The target is 2-hydroxychromene-2-carboxylate isomerase from Alphaproteobacteria.

Target sequence: MPGSDGTIDYYYAAYSSYAWLGSARLLEIASTSGLTIRHKPMDLRRVMAAAGSTSFDARSLEFRNYFFNRELERWAEYRGLRTLGRRPTYHHHGYDLANRVLVAAVLDGQNIDQLAHAYLEGHWADDADLADAETLVRLAGTVGLDGHVFLAAADSAAVADAYEANTQAAIALTVFGSPTYVLDGDIFYGQDRLEMLEQAIRKPFARTWPRVQS

Starting nanobody, numbered sequentially along its chain: EVQLVESGGGLVQPGGSLRLSCAASGFTISKFVMSWVRQAPGKGLEWIGRIMRFTGPKYNPSLKSLVTISRDNSKNTLYLQMNSLRAEDTATYYCAKIAEGASFSDGSLDGIDYWGQGTTVTVSS

Computed backbone of the complex, before any changes:
Amino acid sequence: MPGSDGTIDYYYAAYSSYAWLGSARLLEIASTSGLTIRHKPMDLRRVMAAAGSTSFDARSLEFRNYFFNRELERWAEYRGLRTLGRRPTYHHHGYDLANRVLVAAVLDGQNIDQLAHAYLEGHWADDADLADAETLVRLAGTVGLDGHVFLAAADSAAVADAYEANTQAAIALTVFGSPTYVLDGDIFYGQDRLEMLEQAIRKPFARTWPRVQS
Amino acid sequence: EVQLVESGGGLVQPGGSLRLSCAASGFTISKFVMSWVRQAPGKGLEWIGRIMRFTGPKYNPSLKSLVTISRDNSKNTLYLQMNSLRAEDTATYYCAKIAEGASFSDGSLDGIDYWGQGTTVTVSS
Repeated sequence: MPGSDGTIDYYYAAYSSYAWLGSARLLEIASTSGLTIRHKPMDLRRVMAAAGSTSFDARSLEFRNYFFNRELERWAEYRGLRTLGRRPTYHHHGYDLANRVLVAAVLDGQNIDQLAHAYLEGHWADDADLADAETLVRLAGTVGLDGHVFLAAADSAAVADAYEANTQAAIALTVFGSPTYVLDGDIFYGQDRLEMLEQAIRKPFARTWPRVQS
Repeated sequence: EVQLVESGGGLVQPGGSLRLSCAASGFTISKFVMSWVRQAPGKGLEWIGRIMRFTGPKYNPSLKSLVTISRDNSKNTLYLQMNSLRAEDTATYYCAKIAEGASFSDGSLDGIDYWGQGTTVTVSS
């Protein structure tokens, strides 16, 4: 049974729609279970490529419409989330700056549960541009953090090294995409696995992963 | 090998001031979150405060008017300045290193991976 010293490793990109859908529920699970979240913002495109995951650009328009419109809106309703009802205006600006700011805050020793949530919600519910430095600072301010410090550190070698380490750890684990939750080495891919993660905290599933059976 | 060695403890009168030092070796102090913790005789551990890597220190609200945490990176040394000392501040004072990337609540002792041996402060008239 996990104790108060257990952690959930959380691999995500700051602009991920499915990380946003699961963000509040993850925070609730961690809080009620007494576990801490170890945030691992990662270079999602590199992680997906290394795992052989099919890029969404390679999927049909109908596939993308279903998963990024119908599924996304249905999940947002189910979880009680505010939504734009459309793709955010600045989604094509990517996740790099926001990921680096989050890594800087992790290195600073901050609990970034609310900061990561604010970036995800800001993007998907309030159309925030996560590539805009002033926006990242404003959102950090809403959770009581000084984003100017993290923004200044975002270009540092320390942040670049930690961000690369997160990305390489995700590749070594064969993380398929965002979000991915890891508990005691076991992998739960997608926000629709959060209830299984919660179950695993109370009573681990039988048999181990990855398999070492020959 | 990581080592933390506290010094500067001793006997001090009520109302006095004292500065504790924590000399670090085996790692670069500026690259980590560092913490001060104390234990009064017969009591549990009490978090005093921490100094963040990029932002300034955070303190236990009950102690923040009495203490200042700083560091001197050129000497690889952490400091705890204490003022207006009271008998209830009698304790062993520990320097602690936080593991890189640890996630924790304010006031928590979670994330500490190395402790110093402690230095004793006695406040008595």

All structures and outcomes described here are computed predictions, and none has been measured in an experiment.

## Candidate 1: S103E

In the binder's CDR3, S103 hydrogen-bonds to the backbone of target I37, a strand residue. Replacing it with glutamate is predicted to weaken binding. The candidate cannot be placed reliably on the target, so it is only an inference that the longer, charged side chain fits poorly beside the strand.

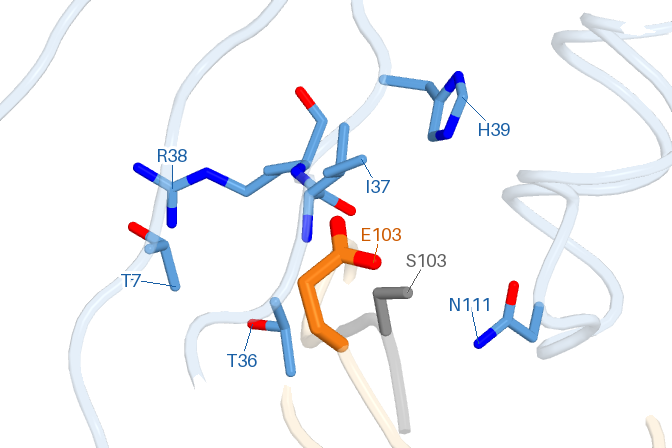
S103E laid onto the earlier pose near target T36, I37 and R38, with the old side chain gray, the new one orange and target residues blue. These views use one predicted model apiece and draw its polar contacts as dashes; only those that persist from model to model count as bonds in the text.

## Candidate 2: R53K

R53 in CDR2 rests against target L107 and hydrogen-bonds through its backbone to target D108. Lysine keeps the positive charge, yet is predicted to weaken binding. No dependable pose emerges to explain this, though arginine's reach or flat guanidinium group may matter.

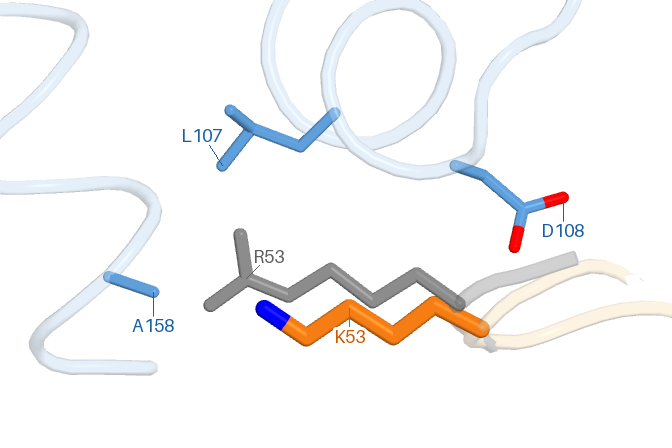
R53K beside target L107, D108 and A158.

## Candidate 3: S103G

This substitution removes the binder side chain that bonds to the backbone of target I37. It is predicted to strengthen binding greatly, and the candidate becomes the working design. G103 only grazes target T36, I37 and R38, but its neighbor F104 gains a backbone hydrogen bond to target N111. Glycine's small size and backbone freedom probably let the loop settle more favorably.

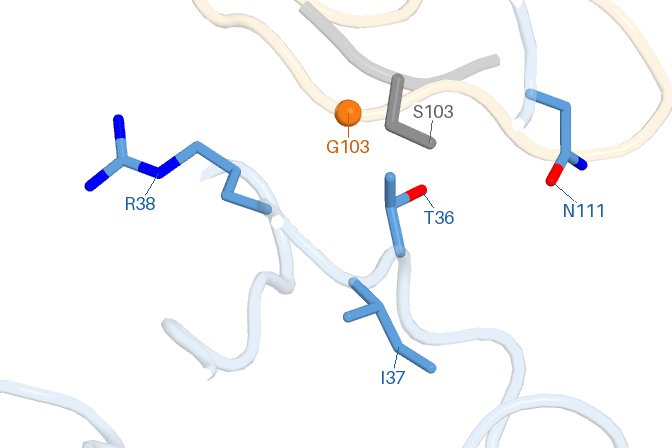
S103G with target T36, I37, R38 and N111.

## Candidate 4: G101E

Glutamate replaces G101, a CDR3 residue in light contact with target R38 and V106. The prediction is much weaker binding. No trustworthy pose is found. Although an acid might be expected to pair with R38, the loop may lack room for it or depend on glycine's flexibility.

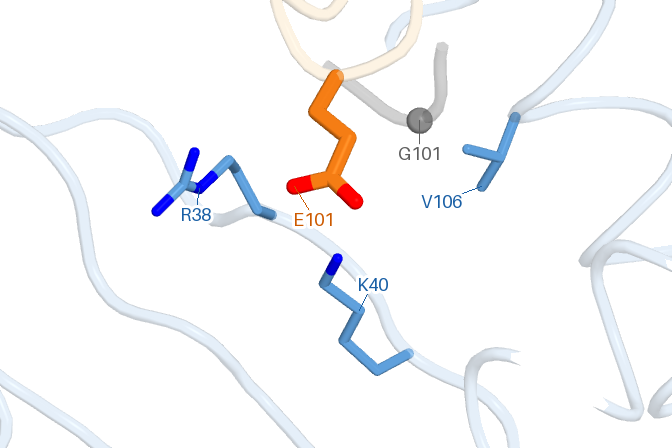
G101E near target R38, K40 and V106.

## Candidate 5: R50I

R50 in CDR2 donates a hydrogen bond to the backbone of G109, in a target loop. Isoleucine here is predicted to weaken binding sharply. It makes no lasting contact with the target, and binder F104 loses both its packing against G109 and its backbone bond to target N111. The long, polar arginine seems to secure this loop and help position CDR3 against it.

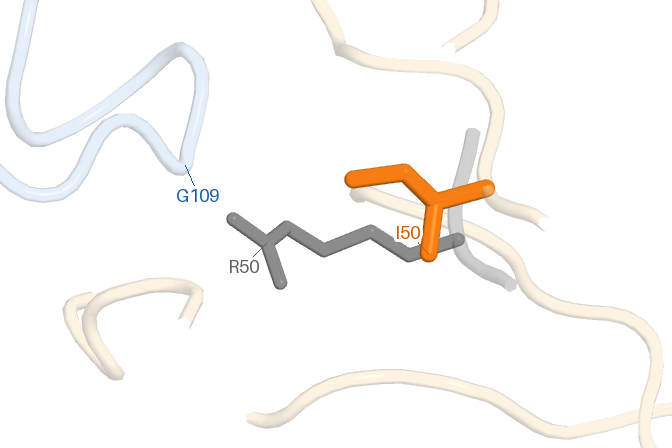
R50I opposite target G109.

## Candidate 6: D106T

The binder's D106, in CDR3, only brushes target N111. Exchanging it for threonine is predicted to weaken binding. The new residue has no consistent partner on the target, and so small a change in contacts does not explain the result.

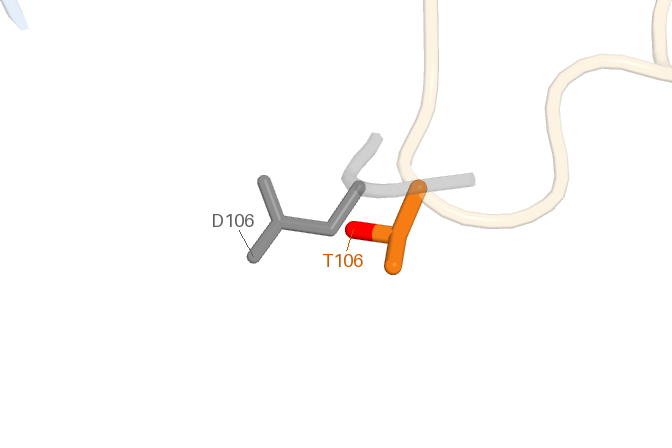
D106T, with no target residue near enough to be drawn.

## Candidate 7: F54N

F54 in CDR2 lies against the target's helical residues A104, L107, D108 and A153, and its backbone bonds to D108. With asparagine in its place, predicted binding weakens greatly. The backbone bond survives, but the packing disappears, and binder R53 loses its packing and a backbone bond to D108. A small amide probably cannot cover this largely nonpolar patch as the ring does.

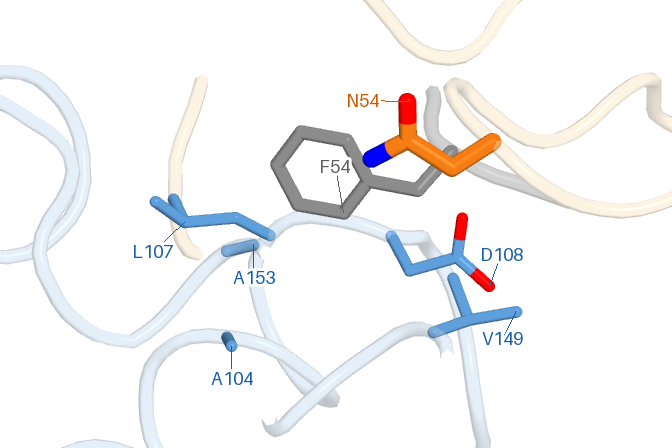
F54N among target A104, L107, D108, V149 and A153.

## Candidate 8: A102Q

Glutamine takes the place of A102, a CDR3 residue that skims target R38. The substitution is predicted to weaken binding. Q102 makes only glancing contact with target T36, R38 and G109, while binder R53 loses its backbone-to-backbone bond with target D108 and binder F104 its bond to target N111. The added bulk appears to shift the binder for little return.

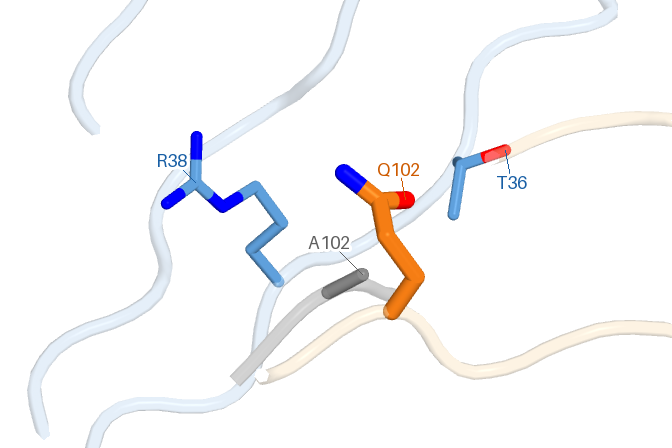
A102Q beside target T36 and R38.

## Candidate 9: T55I

T55 in CDR2 hydrogen-bonds to target D108 and Q110 through its side chain and to D108 through its backbone, while leaning on target D108 and V149. Isoleucine is predicted to weaken binding severely. The resulting pose is uncertain, but a likely cause is that a larger hydrocarbon group replaces the hydroxyl facing these polar partners.

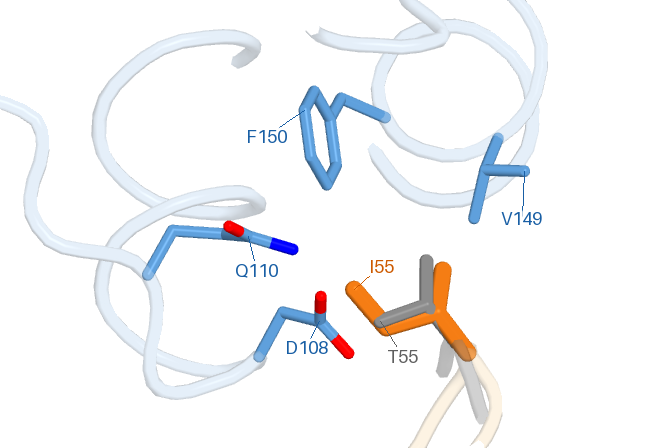
T55I laid onto the earlier pose, with target D108, Q110, V149 and F150.

## Candidate 10: F104H

The binder's F104 sits against target G109 and forms a backbone bond to target N111. Changing it to histidine weakens predicted binding. H104 keeps these contacts and also meets target Q110, which gains a hydrogen bond from binder K58. The contacts therefore do not account for the loss, though a more polar ring may cost more to remove from water.

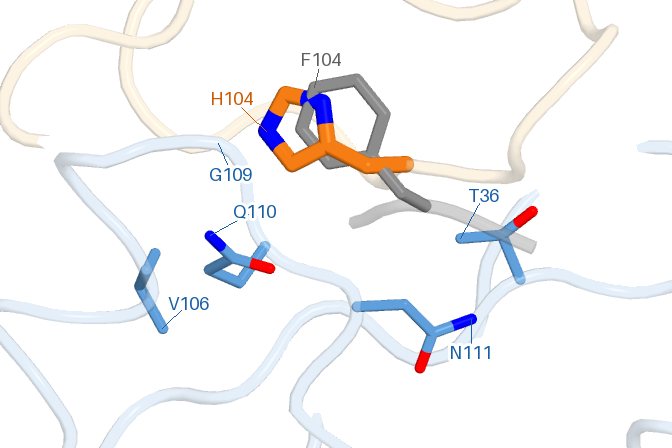
F104H with target G109, Q110 and N111.

## Candidate 11: G101D

Aspartate now replaces binder G101, which lies at the fringe of target R38 and V106. Binding is predicted to weaken, though less than with glutamate. D101 makes only marginal contact with target R38 and K40, and binder T55 gains packing against target F150. Neither acid improves on glycine despite the nearby positive charges, suggesting that loop shape matters more here than charge pairing.

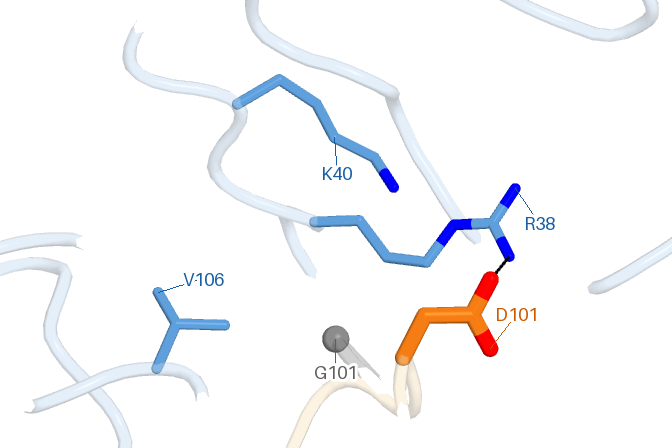
G101D near target R38, K40 and V106.

## Candidate 12: G103L

Binder G103, in faint contact with target T36, I37 and R38, becomes leucine. A large weakening of binding is predicted. Leucine presses against target T7, T36 and R38, and binder T55 reaches target F150. However, binder R53 loses its packing and backbone-to-backbone bond with target D108, and binder E100 leaves target L107. Accommodating a large side chain at the strand apparently pulls the binder from more valuable contacts on the helix.

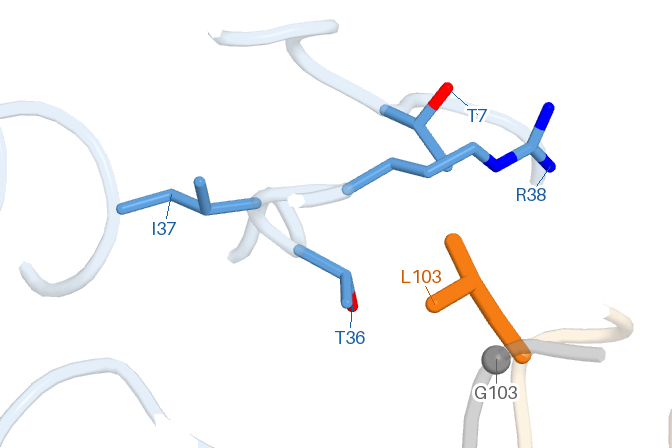
G103L with the old binder laid onto the new pose, near target T7, T36, I37 and R38.

## Candidate 13: A102K

This candidate puts lysine in place of binder A102, which lightly touches target R38. It is predicted to weaken binding. K102 brings its positive charge close to that of R38, and although binder T55 gains contact with target F150, binder F104 loses its bond to target N111. Repulsion may contribute, but neutral glutamine costs the same bond, which points to size as a shared cause.

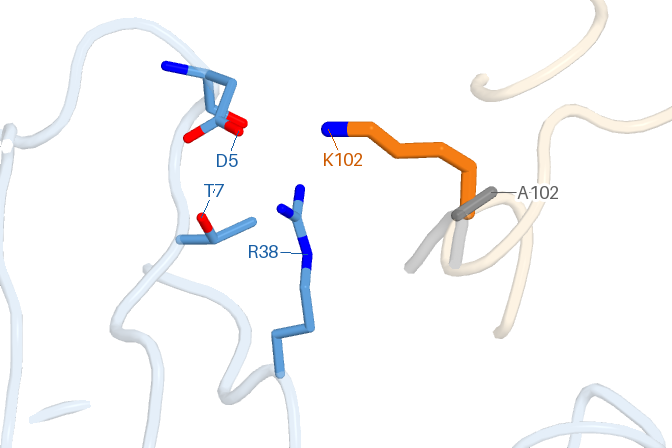
A102K with the old binder laid onto the new pose, near target D5, T7 and R38.

## Candidate 14: F54Q

Glutamine replaces binder F54, which covers target A104, L107, D108 and A153. Predicted binding is far weaker, and the candidate has no well-defined placement. Glutamine is longer than asparagine but also fares badly, suggesting that reach cannot stand in for a broad nonpolar surface.

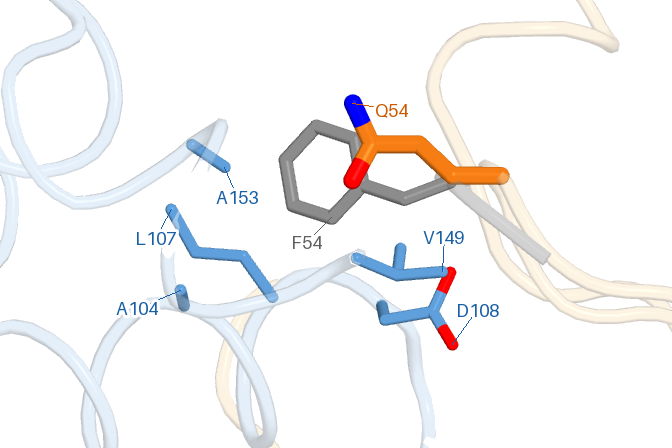
F54Q among target A104, L107, D108, V149 and A153.

## Candidate 15: T55S

Binder T55 bonds to target D108 and Q110 and rests against target D108 and V149. Serine, which keeps the hydroxyl and drops the methyl group, is predicted to strengthen binding, and it joins S103G in the working design. S55 retains the hydrogen bonds but gives up the packing, while binder F54 now reaches V149. Removing the methyl plausibly lets the ring seat more fully, and the contrast with isoleucine suggests that the hydroxyl is the useful part of threonine.

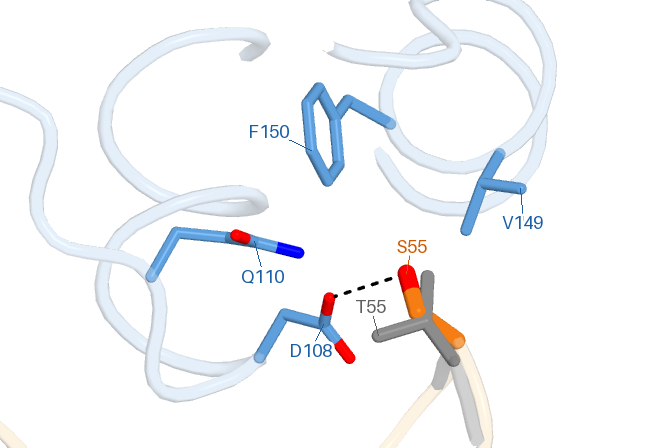
T55S with target D108, Q110, V149 and F150.

## Candidate 16: F54G

In the working design, F54 contacts target A104, L107, D108, V149 and A153. Cutting it back to glycine is predicted to weaken binding greatly. No reliable pose remains, consistent with the ring serving as an anchor that neither an amide nor a bare backbone can replace.

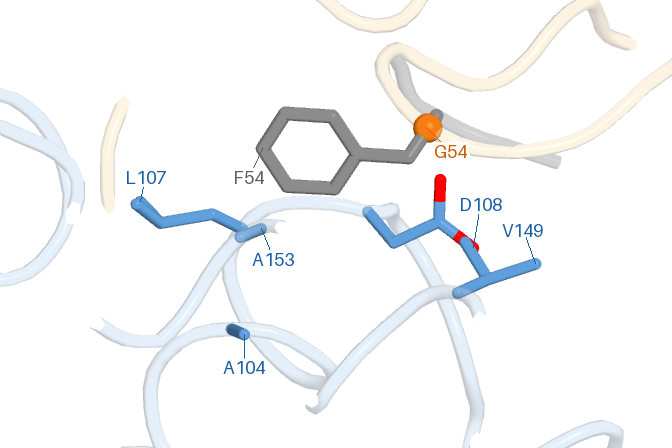
F54G laid onto the earlier pose, with target A104, L107, D108, V149 and A153.

## Candidate 17: F104K

Binder F104 now lies across target G109 and Q110, with its backbone bonded to target N111. Substituting lysine is predicted to weaken binding. K104 rests on target T36 instead, while binder F54 loses contact with target V149 and binder S55 loses its bond to Q110. Taken with the histidine result, this suggests that the target loop prefers a flat, nonpolar partner.

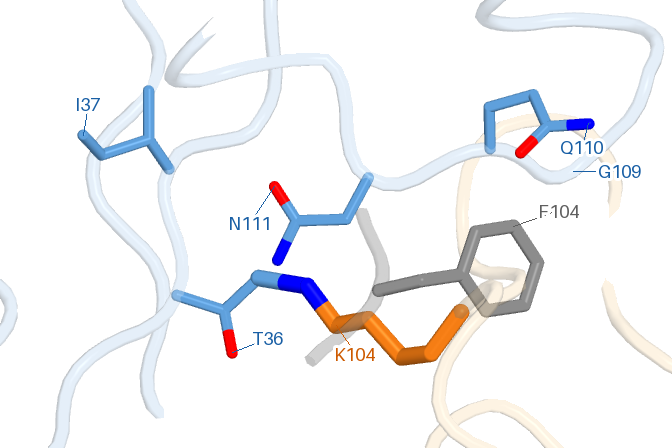
F104K near target T36, I37, G109, Q110 and N111.

## The resulting design

The best design is candidate 15, which carries S103G and T55S. Together these substitutions are predicted to strengthen binding greatly over the starting nanobody, and the interface is modelled with moderate confidence.

Final sequence: EVQLVESGGGLVQPGGSLRLSCAASGFTISKFVMSWVRQAPGKGLEWIGRIMRFSGPKYNPSLKSLVTISRDNSKNTLYLQMNSLRAEDTATYYCAKIAEGAGFSDGSLDGIDYWGQGTTVTVSS

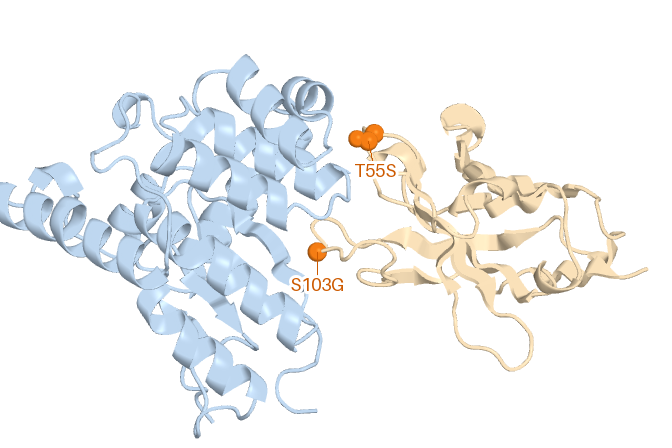
The whole final complex, with the target pale blue, the binder pale orange and the S103G and T55S positions marked by orange spheres.

## What this target wants from a binder

The predictions favor a binder that grips the helix ending at target D108 and the loop from G109 to N111 that follows. CDR2 carries much of this interface. It does best with phenylalanine at 54 over the nonpolar helical patch, and a small hydroxyl side chain at 55 bonding to target D108 and Q110. Arginine is favored at 50, where it reaches the backbone of target G109, and at 53, where even lysine falls short.

In CDR3, the predictions favor phenylalanine at 104 against the target loop, preceded by a compact stretch of G101, A102 and G103. Aspartate is preferred to threonine at binder position 106, for unclear reasons. Binder M52, E100 and D110 also contact the target, but no candidate tests them.

The changes to avoid are bulky or charged residues at binder positions 101 to 103, polar replacements for either interface phenylalanine, and isoleucine in place of the hydrogen-bonding side chains at 50 or 55. In these models, extra contacts along the target strand do not make up for disturbing those around its D108 and the adjoining loop.